Fitting an antibody to a DUF427 protein

A phenylalanine sits in a loop of the DUF427 domain-containing protein, just past a histidine, a cysteine and a proline. That stretch and its neighboring loops and strands formed the target for an antibody Fv. Every structure and outcome described here was computed, and none was measured.

The target: MSTGHRITIEQGTEHVRVVRDGQTIAESHSPLLLRETGCPVRYYLPPEDVRTELLTPSDTSTHCPFKGDASYWSLAGAPDLVWAYPTPKAEVAQVKDHFCFYDTEVVAA

The starting antibody: VH: QVQLVQSGAEVKKPGASVKVSCKASGYTFNYGPINWVRQAPGQGLEWIGWIDAATGEKKYNEKFKGRVTMTRDTSISTAYMELSRLRSDDTAVYYCATTKSPDSIEIAYWGQGTLVTVSS VL: DIQMTQSPSSLSASVGDRVTITCKASQNIDEVLAWFQQKPGKAPKALIYSASYLQSGVPSRFSGSGSGTDFTLTISSLQPEDFATYYCQQLMSLPWTFGQGTKLEIK

Here is the predicted structure of the unmutated complex.
């Protein structure tokens, strides 16, 4: 990691929810908050907080020089709305086995 | 596939404002930020800023801070860039551009460009 | 701001030639660099990301290498459709910046 690009991960207590077409797909009070240079804040959700039976594995993979290789899942025929880093780089090891969704909302406290 | 379609060319006088639109289509209103980049005639590319389509979070190049406003309307999958107090050196083609996937920062898809001409 | 300097600013080459274009960053950007191709009157097209990863649909004659401050785009056997202007872009820190471009012309 260079001095210009930063990633920080902290254990959050925010109540976050993923809703698609009126259906709750994931809901957590234990999101990991990933902050990254040039990116919006991302919420990585523990797998126990995700209705994984609704996810379909995708052949899509992307490479991040800072986080490693992302795997993707599709939801209700909409491709690649969900990703994870199954073998994250050491600097971001905390996100292992956590799911990140495109449209995670923070529920007001 | 992902497609970005921008509004048509504009001719403006110095001191005016311009608002360029960028409508996304494909399987999603792109997951990652919508970037705005400009290119003056015969010149290179200059990053203006980005807006995240989902959250509305934005970052502006400091060169344009105070003159640029980026917005989006998720109901019609459209991002906007407004540049105010136009000068002749703002004459350029303005592009919107987006990433291949939600967790990448690399631009993969570009709109066709919108020529903005500023002349008195 | 990180400045990106491309070399050469222009070059002439023949179909079949091996072409090398360089990009130098004013400070370390690890491998966080992209390459784009732009033909006259057209939007840029993504070629390479993360210095060496080929974008989907880009011919294998394109390759990228480098890390730190010095980067190279190589076209192993130039084709007629490769005559264009090429840009590098760093994505290490904001504001994201582009090189000034390298125009590749028919000899």
């Amino acid at each position: 990691m260079s001095t210009g690009h930063r990633i920080t991960i902290e254990q959050g207590t925010e109540h976050v929810r993923v809703v698609r077409d009126g259906q709750t797909i994931a809901e957590s009070h234990s999101p990991l908050l990933l902050r990254e240079t040039g990116c919006p804040v991302r919420y990585y959700l523990p797998p126990e907080d995700v209705r994984t039976e609704l996810l379909t594995p995708s052949d899509t993979s992307t490479h991040c020089p800072f986080k490693g290789d992302a795997s993707y899942w599709s939801l209700a025929g909409a491709p690649d709305l969900v990703w994870a880093y199954p073998t994250p780089k050491a600097e971001v090891a905390q996100v292992k086995d956590h799911f990140c969704f495109y449209d995670t909302e923070v529920v007001a406290a | 596939q992902v497609q970005l379609v921008q509004s048509g060319a504009e001719v403006k006088k110095p001191g005016a404002s311009v608002k360029v639109s960028c409508k996304a289509s494909g399987y999603t209103f792109n997951y990652g930020p919508i970037n705005w980049v400009r290119q003056a005639p015969g010149q290179g590319l200059e990053w203006i800023g980005w807006i995240d389509a989902a959250t509305g979070e934005k970052k502006y190049n400091e060169k344009f801070k105070g003159r640029v406003t980026m917005t989006r309307d998720t109901s019609i999958s459209t991002a906007y860039m407004e540049l105010s107090r136009l000068r002749s050196d703002d004459t350029a083609v303005y592009y919107c551009a987006t990433t291949k996937s939600p967790d990448s920062i690399e631009i993969a898809y570009w709109g066709q460009g919108t020529l903005v001409t500023v002349s008195s | 701001d990180i400045q990106m300097t491309q070399s050469p600013s222009s070059l002439s080459a023949s179909v079949g030639d091996r072409v090398t274009i360089t990009c130098k960053a004013s400070q370390n950007i690890d491998e966080v660099l992209a390459w784009f191709q732009q033909k006259p009157g057209k939007a840029p097209k993504a070629l390479i990301y993360s210095a060496s990863y080929l974008q989907s649909g880009v011919p294998s004659r394109f390759s990228g290498s480098g890390s730190g401050t010095d980067f190279t785009l190589t076209i192993s056997s130039l084709q007629p459709e490769d005559f264009a202007t090429y840009y590098c872009q760093q994505l290490m820190s904001l504001p994201w910046t582009f090189g000034q471009g390298t125009k590749l012309e028919i000899k």

Residues are numbered sequentially along each chain. Each mutant was built on the best design so far, called the reference, and compared with it.

Light S50D and L91G came first. Light S50 had grazed target H63 and P65, and L91 had grazed target H5. Predicted binding resembled that of the reference, so neither change was kept. The aspartate rested against P65, while the glycine remained at the edge of H5.

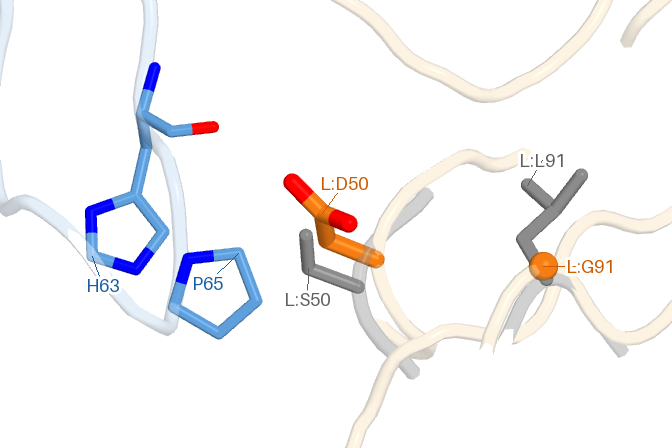
Light S50D and L91G with target H63 and P65, with old side chains in gray, new ones in orange and target residues in blue. Here and below, any dashes link polar atoms that lie close in one sampled model; some don't hold up in repeat predictions, and the text doesn't count them.

Heavy G32P and W50E altered a glycine with no steady contact and a tryptophan lying against target G38 and C39. The modeled complex suggested no real change in binding, and the reference stayed. Neither new residue held a contact, but heavy K59 now hydrogen-bonded to the G38 backbone, perhaps making up for the lost ring.

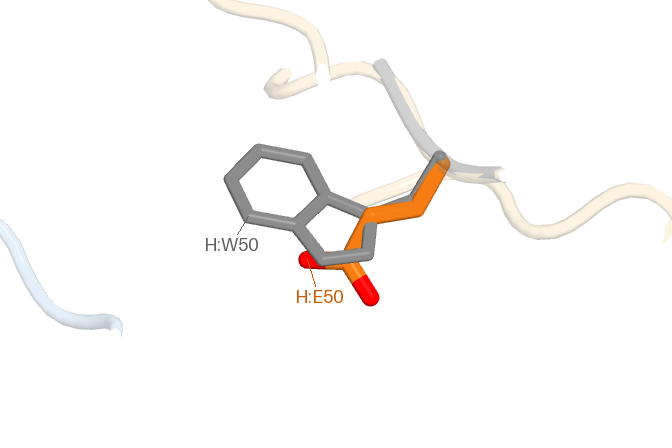
Heavy W50E, with the old binder overlaid on the new pose and no target residue near enough to draw.

Heavy Y31V and I105V came with light S93T. Y31 had leaned on target Y102, I105 had brushed target G38 and C39, and S93 had brushed target G4. Carrying these, the antibody was predicted to bind like the reference, and they were dropped. V31 made a backbone hydrogen bond to Y102, and the other two stayed peripheral.

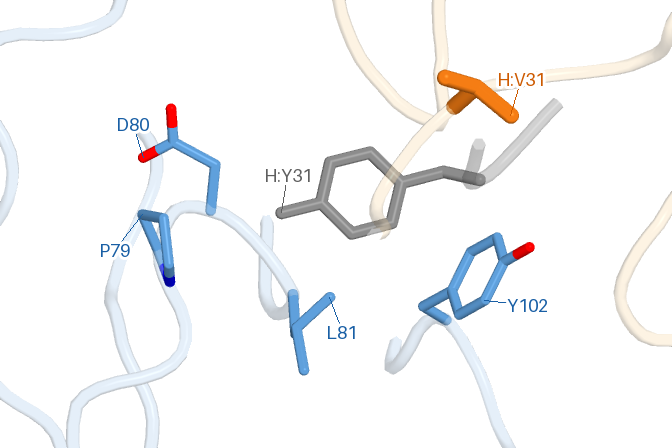
Heavy Y31V with target P79, D80, L81 and Y102.

Heavy T28N and I105W replaced residues with only glancing contacts, T28 to target L81 and I105 to target G38 and C39. Predicted binding surpassed that of the reference, and this mutant took its place. W105 packed against target H5, C39 and F66, while N28 just reached target D103. Heavy D103 also gained a salt bridge to target R42. The large indole plausibly filled space that isoleucine and valine could not, though it was never tested alone.

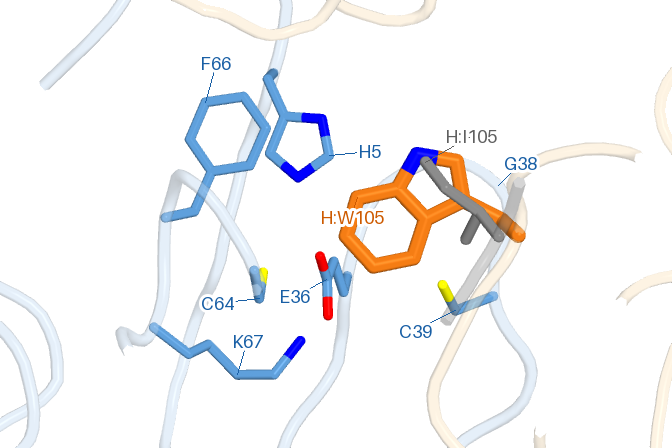
Heavy I105W with target H5, E36, G38, C39, C64, F66 and K67.

Heavy S101I, D103N and S104P reworked CDR-H3. S101 had skimmed target T62 and Y72, and S104 had no steady partner. Heavy D103 had formed salt bridges with target R42 and K67 and hydrogen bonds with Y44, W83 and Y85, but lay near the like-charged E36. The model suggested tighter binding, and all three were carried forward.

N103 hydrogen-bonded to the target H63 backbone and packed on C64, P104 met target C39, and I101 lightly touched Y72. Burying a charge is costly, especially beside another of the same sign, so the salt bridges may have been worth less than they looked. Proline may also have stiffened the loop, but the credit could not be divided.

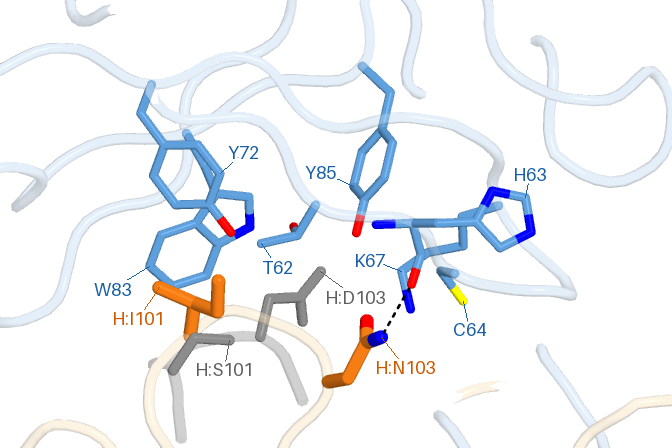
Heavy D103N and S101I with target T62, H63, C64, K67, Y72, W83 and Y85.

Heavy D52I changed a CDR-H2 aspartate that hardly touched target P40. With it, the antibody was predicted to bind better, and it became the reference. I52 settled on target G38 and C39, and light L94 gained a backbone hydrogen bond with target T3. A glycine, cysteine and proline offer no charged partner, so a hydrophobic side chain probably suited that stretch better.

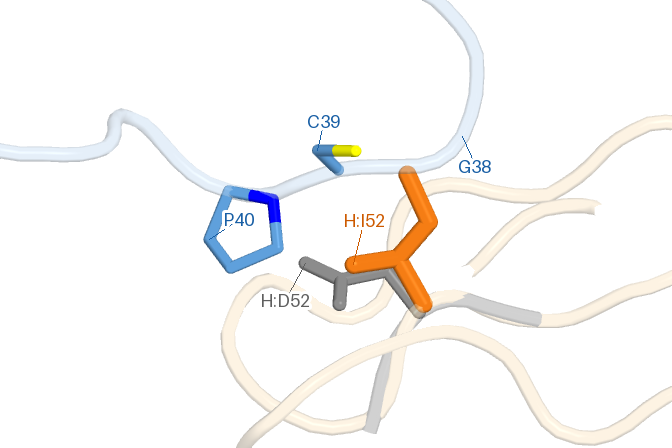
Heavy D52I with target G38, C39 and P40, the old binder overlaid on the new pose.

Heavy Y31D was paired with light L91N. By now Y31 packed on target R42 and Y102, with a backbone hydrogen bond to R42, while L91 had no steady contact. Computed binding trailed that of the reference, and the pair was discarded. D31 formed a salt bridge with R42, but both it and heavy N28 lost hold of Y102, and N91 found no partner. The new charge pair apparently did not repay the lost packing.

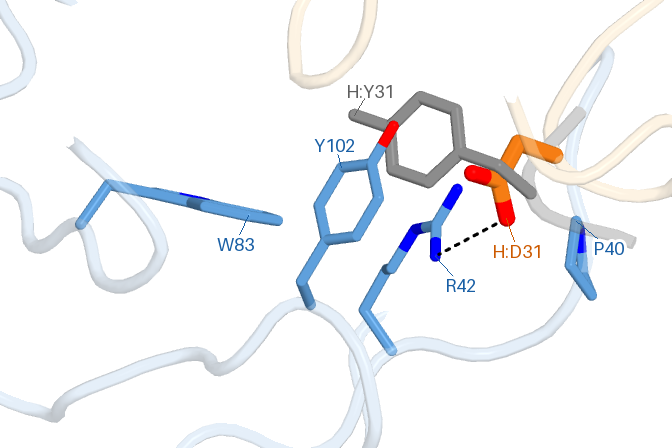
Heavy Y31D with target P40, R42, W83 and Y102.

Heavy P33A came with light D30Y and W96F. P33 had grazed target G38, and neither light residue held the target in the reference. The modeled complex pointed to much looser binding, so none was kept. The changed residues' contacts stayed the same and did not explain the drop. Elsewhere, heavy W105 left target E36 and light L94 lost its bond to target T3, hinting at an indirect effect.

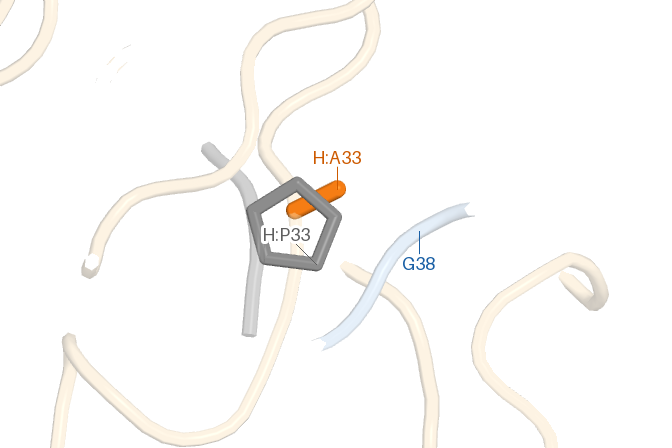
Heavy P33A with target G38.

Heavy Y31D was then tried alone, removing the ring that lay on target R42 and Y102. This mutant was predicted to bind far worse than the reference and was set aside. D31 kept the backbone bond to R42 but lost the packing and sat near target D103. Lost nonpolar contact and repulsion between the aspartates were the likely causes.

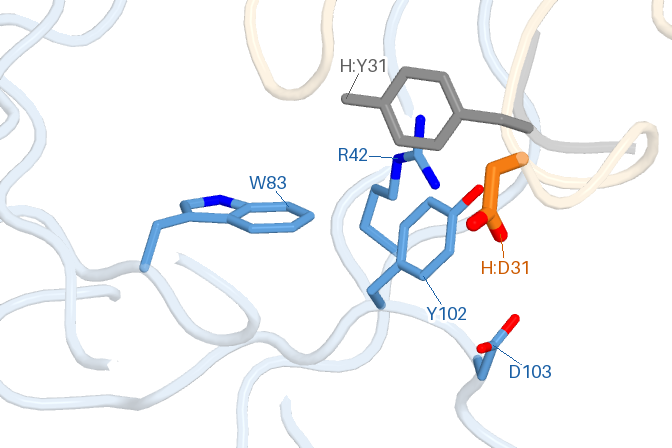
Heavy Y31D with target R42, W83, Y102 and D103.

Heavy P33A by itself replaced the proline at the edge of target G38. Predicted binding matched the reference, which stayed. Alanine brushed G38 just as proline had, suggesting that the earlier drop involved light D30Y, W96F or the combination.

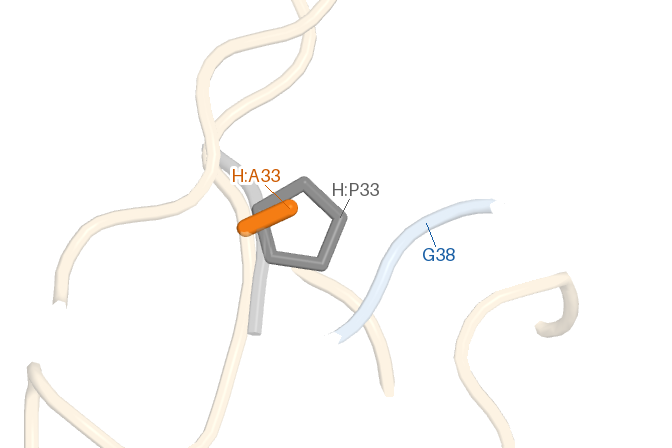
Heavy P33A with target G38.

Heavy Y31D and G32K joined light D30Y. Y31 had rested on target R42 and Y102, G32 had skimmed target G38 and P40, and D30 had no steady partner. The model indicated looser binding, and the changes were dropped. D31 hydrogen-bonded to the backbone of target D103 but remained near its charge, probably a liability again. K32 only grazed P40 and Y102, and Y30 made no lasting contact.

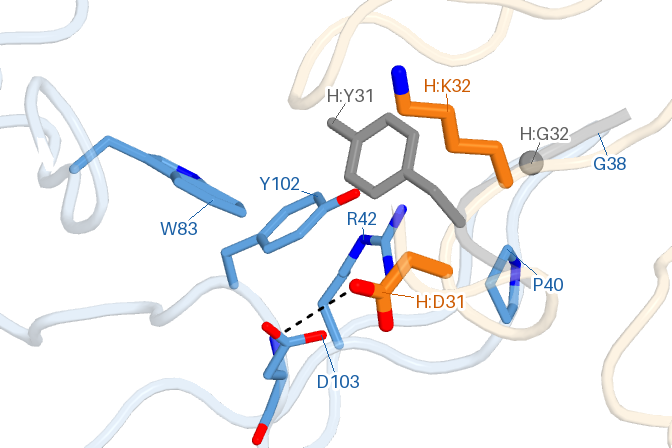
Heavy Y31D and G32K with target G38, P40, R42, W83, Y102 and D103.

Heavy G32K and A54G were combined with light A51T. G32 had brushed target G38 and P40, A54 had packed on P40, and A51 had no stable contact. Carrying these, the antibody was expected to bind like the reference, which was retained. None of the new residues engaged the target, so the contact from A54 seemed dispensable.

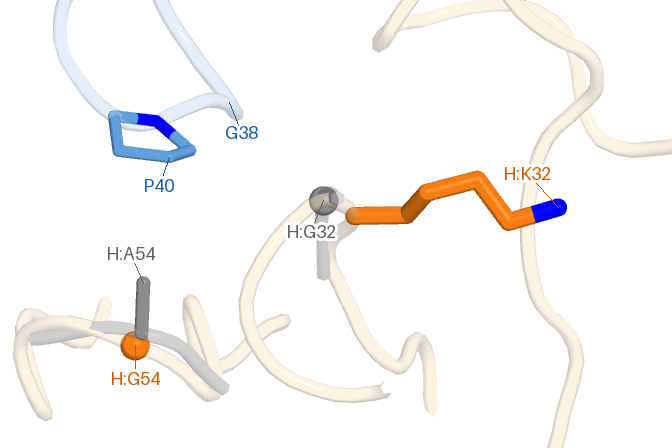
Heavy G32K and A54G with target G38 and P40.

Heavy Y31L swapped the tyrosine against target R42 and Y102 for leucine. Computed binding resembled that of the reference, and tyrosine stayed. L31 kept the backbone bond to R42 and still packed on Y102. Together with the earlier valine and aspartate, this suggested that the position favored a hydrophobic side chain, aromatic or not.

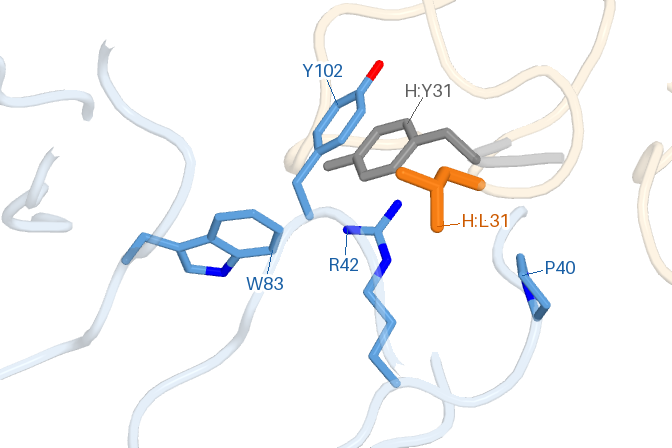
Heavy Y31L with target P40, R42, W83 and Y102.

Light S50W enlarged the serine beside target H63 and P65. The modeled complex suggested far looser binding, and the change was rejected. Tryptophan packed on both residues, but light E31 and Y49 lost their hydrogen bonds to H63. Its bulk probably pushed those neighbors out of position.

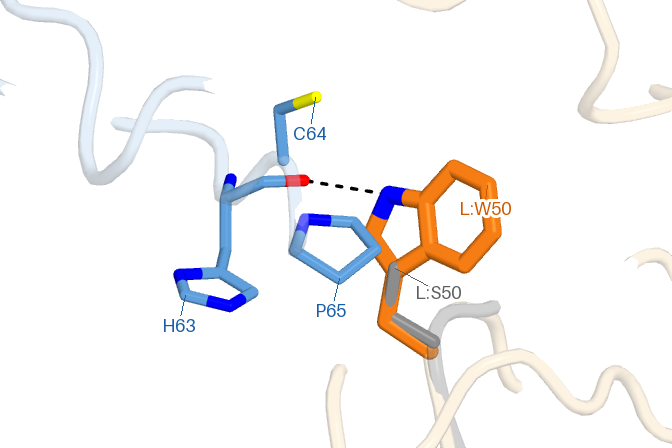
Light S50W with target H63, C64 and P65.

Heavy Y31D and P33A were tried with light D30Y. Y31 had packed on target R42 and Y102, P33 had grazed target G38, and D30 had no steady contact. The antibody was predicted to bind far worse, leaving the reference in place. D31 again lay near target D103, heavy N28 lost Y102, and A33 and Y30 added no contacts. Y31D could have accounted for the loss, having caused a large one alone.

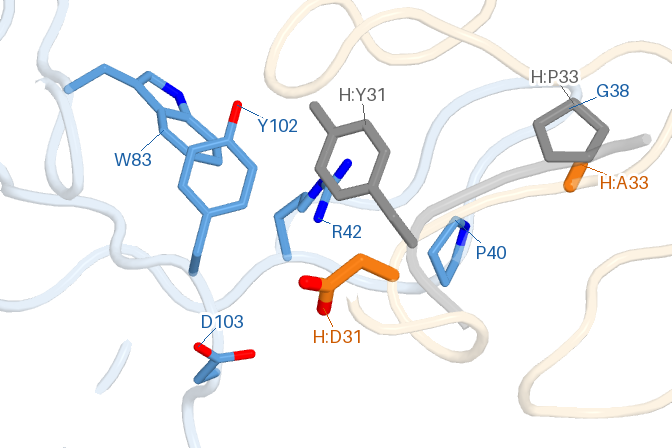
Heavy Y31D and P33A with target G38, P40, R42, W83, Y102 and D103.

Heavy Y27F and W50E changed a tyrosine that skimmed target Y102 and a tryptophan now lying on target T37 and G38. Predicted binding fell behind the reference, and neither was kept. F27 behaved like the tyrosine, while E50 hardly reached G38. Lost packing was a plausible cause, but W50E had been tolerated earlier, so any cost may have depended on the surrounding changes.

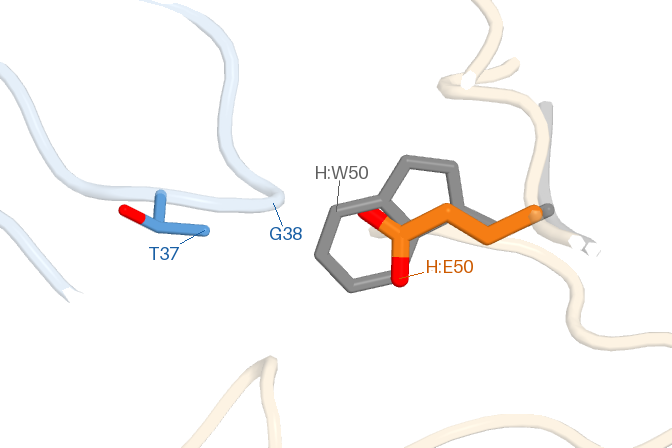
Heavy W50E with target T37 and G38.

Light S50R put a long, charged side chain where serine had brushed target H63 and P65. The model indicated far looser binding, and the reference stood. The mutant could not be placed reliably on the target, so its contacts offered no explanation. Crowding would fit, since tryptophan also fared badly and the small aspartate had been tolerated.

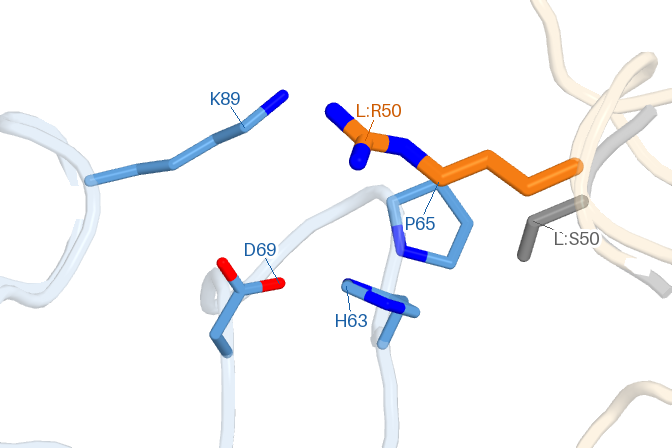
Light S50R with target H63, P65, D69 and K89.

The best design overall carried heavy T28N, D52I, S101I, D103N, S104P and I105W, with the light chain unchanged. It was predicted to bind far better than the starting antibody, with moderate confidence in the modeled interface.

Its sequence: VH: QVQLVQSGAEVKKPGASVKVSCKASGYNFNYGPINWVRQAPGQGLEWIGWIIAATGEKKYNEKFKGRVTMTRDTSISTAYMELSRLRSDDTAVYYCATTKIPNPWEIAYWGQGTLVTVSS VL: DIQMTQSPSSLSASVGDRVTITCKASQNIDEVLAWFQQKPGKAPKALIYSASYLQSGVPSRFSGSGSGTDFTLTISSLQPEDFATYYCQQLMSLPWTFGQGTKLEIK

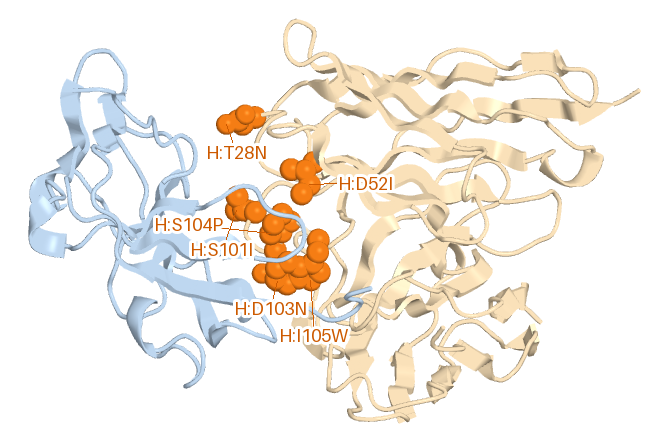
The whole final complex, with the target in pale blue, the antibody in pale orange and side chains that differ from the start as orange spheres.

Against this target, the predictions favored mostly hydrophobic packing supported by hydrogen bonds. The clearest case was isoleucine at heavy 52, over target G38 and C39. Within combined changes, they favored tryptophan at heavy 105 against target H5, E36, C64 and F66, a neutral asparagine at heavy 103 by the target H63 backbone, and proline at heavy 104 on target C39. Heavy I101 and P102 covered target Y72 and W83, while heavy N28 and a hydrophobic residue at heavy 31 held target Y102.

On the light chain, E31, Y49 and Y53 hydrogen-bonded to target H63, V32 and M92 packed on target F66, and S93 and L94 bonded to target T3. The predictions argued for keeping light 50 small, and against aspartate at heavy 31 or 52. They also advised caution in replacing heavy W50, or in changing light D30 and W96 together.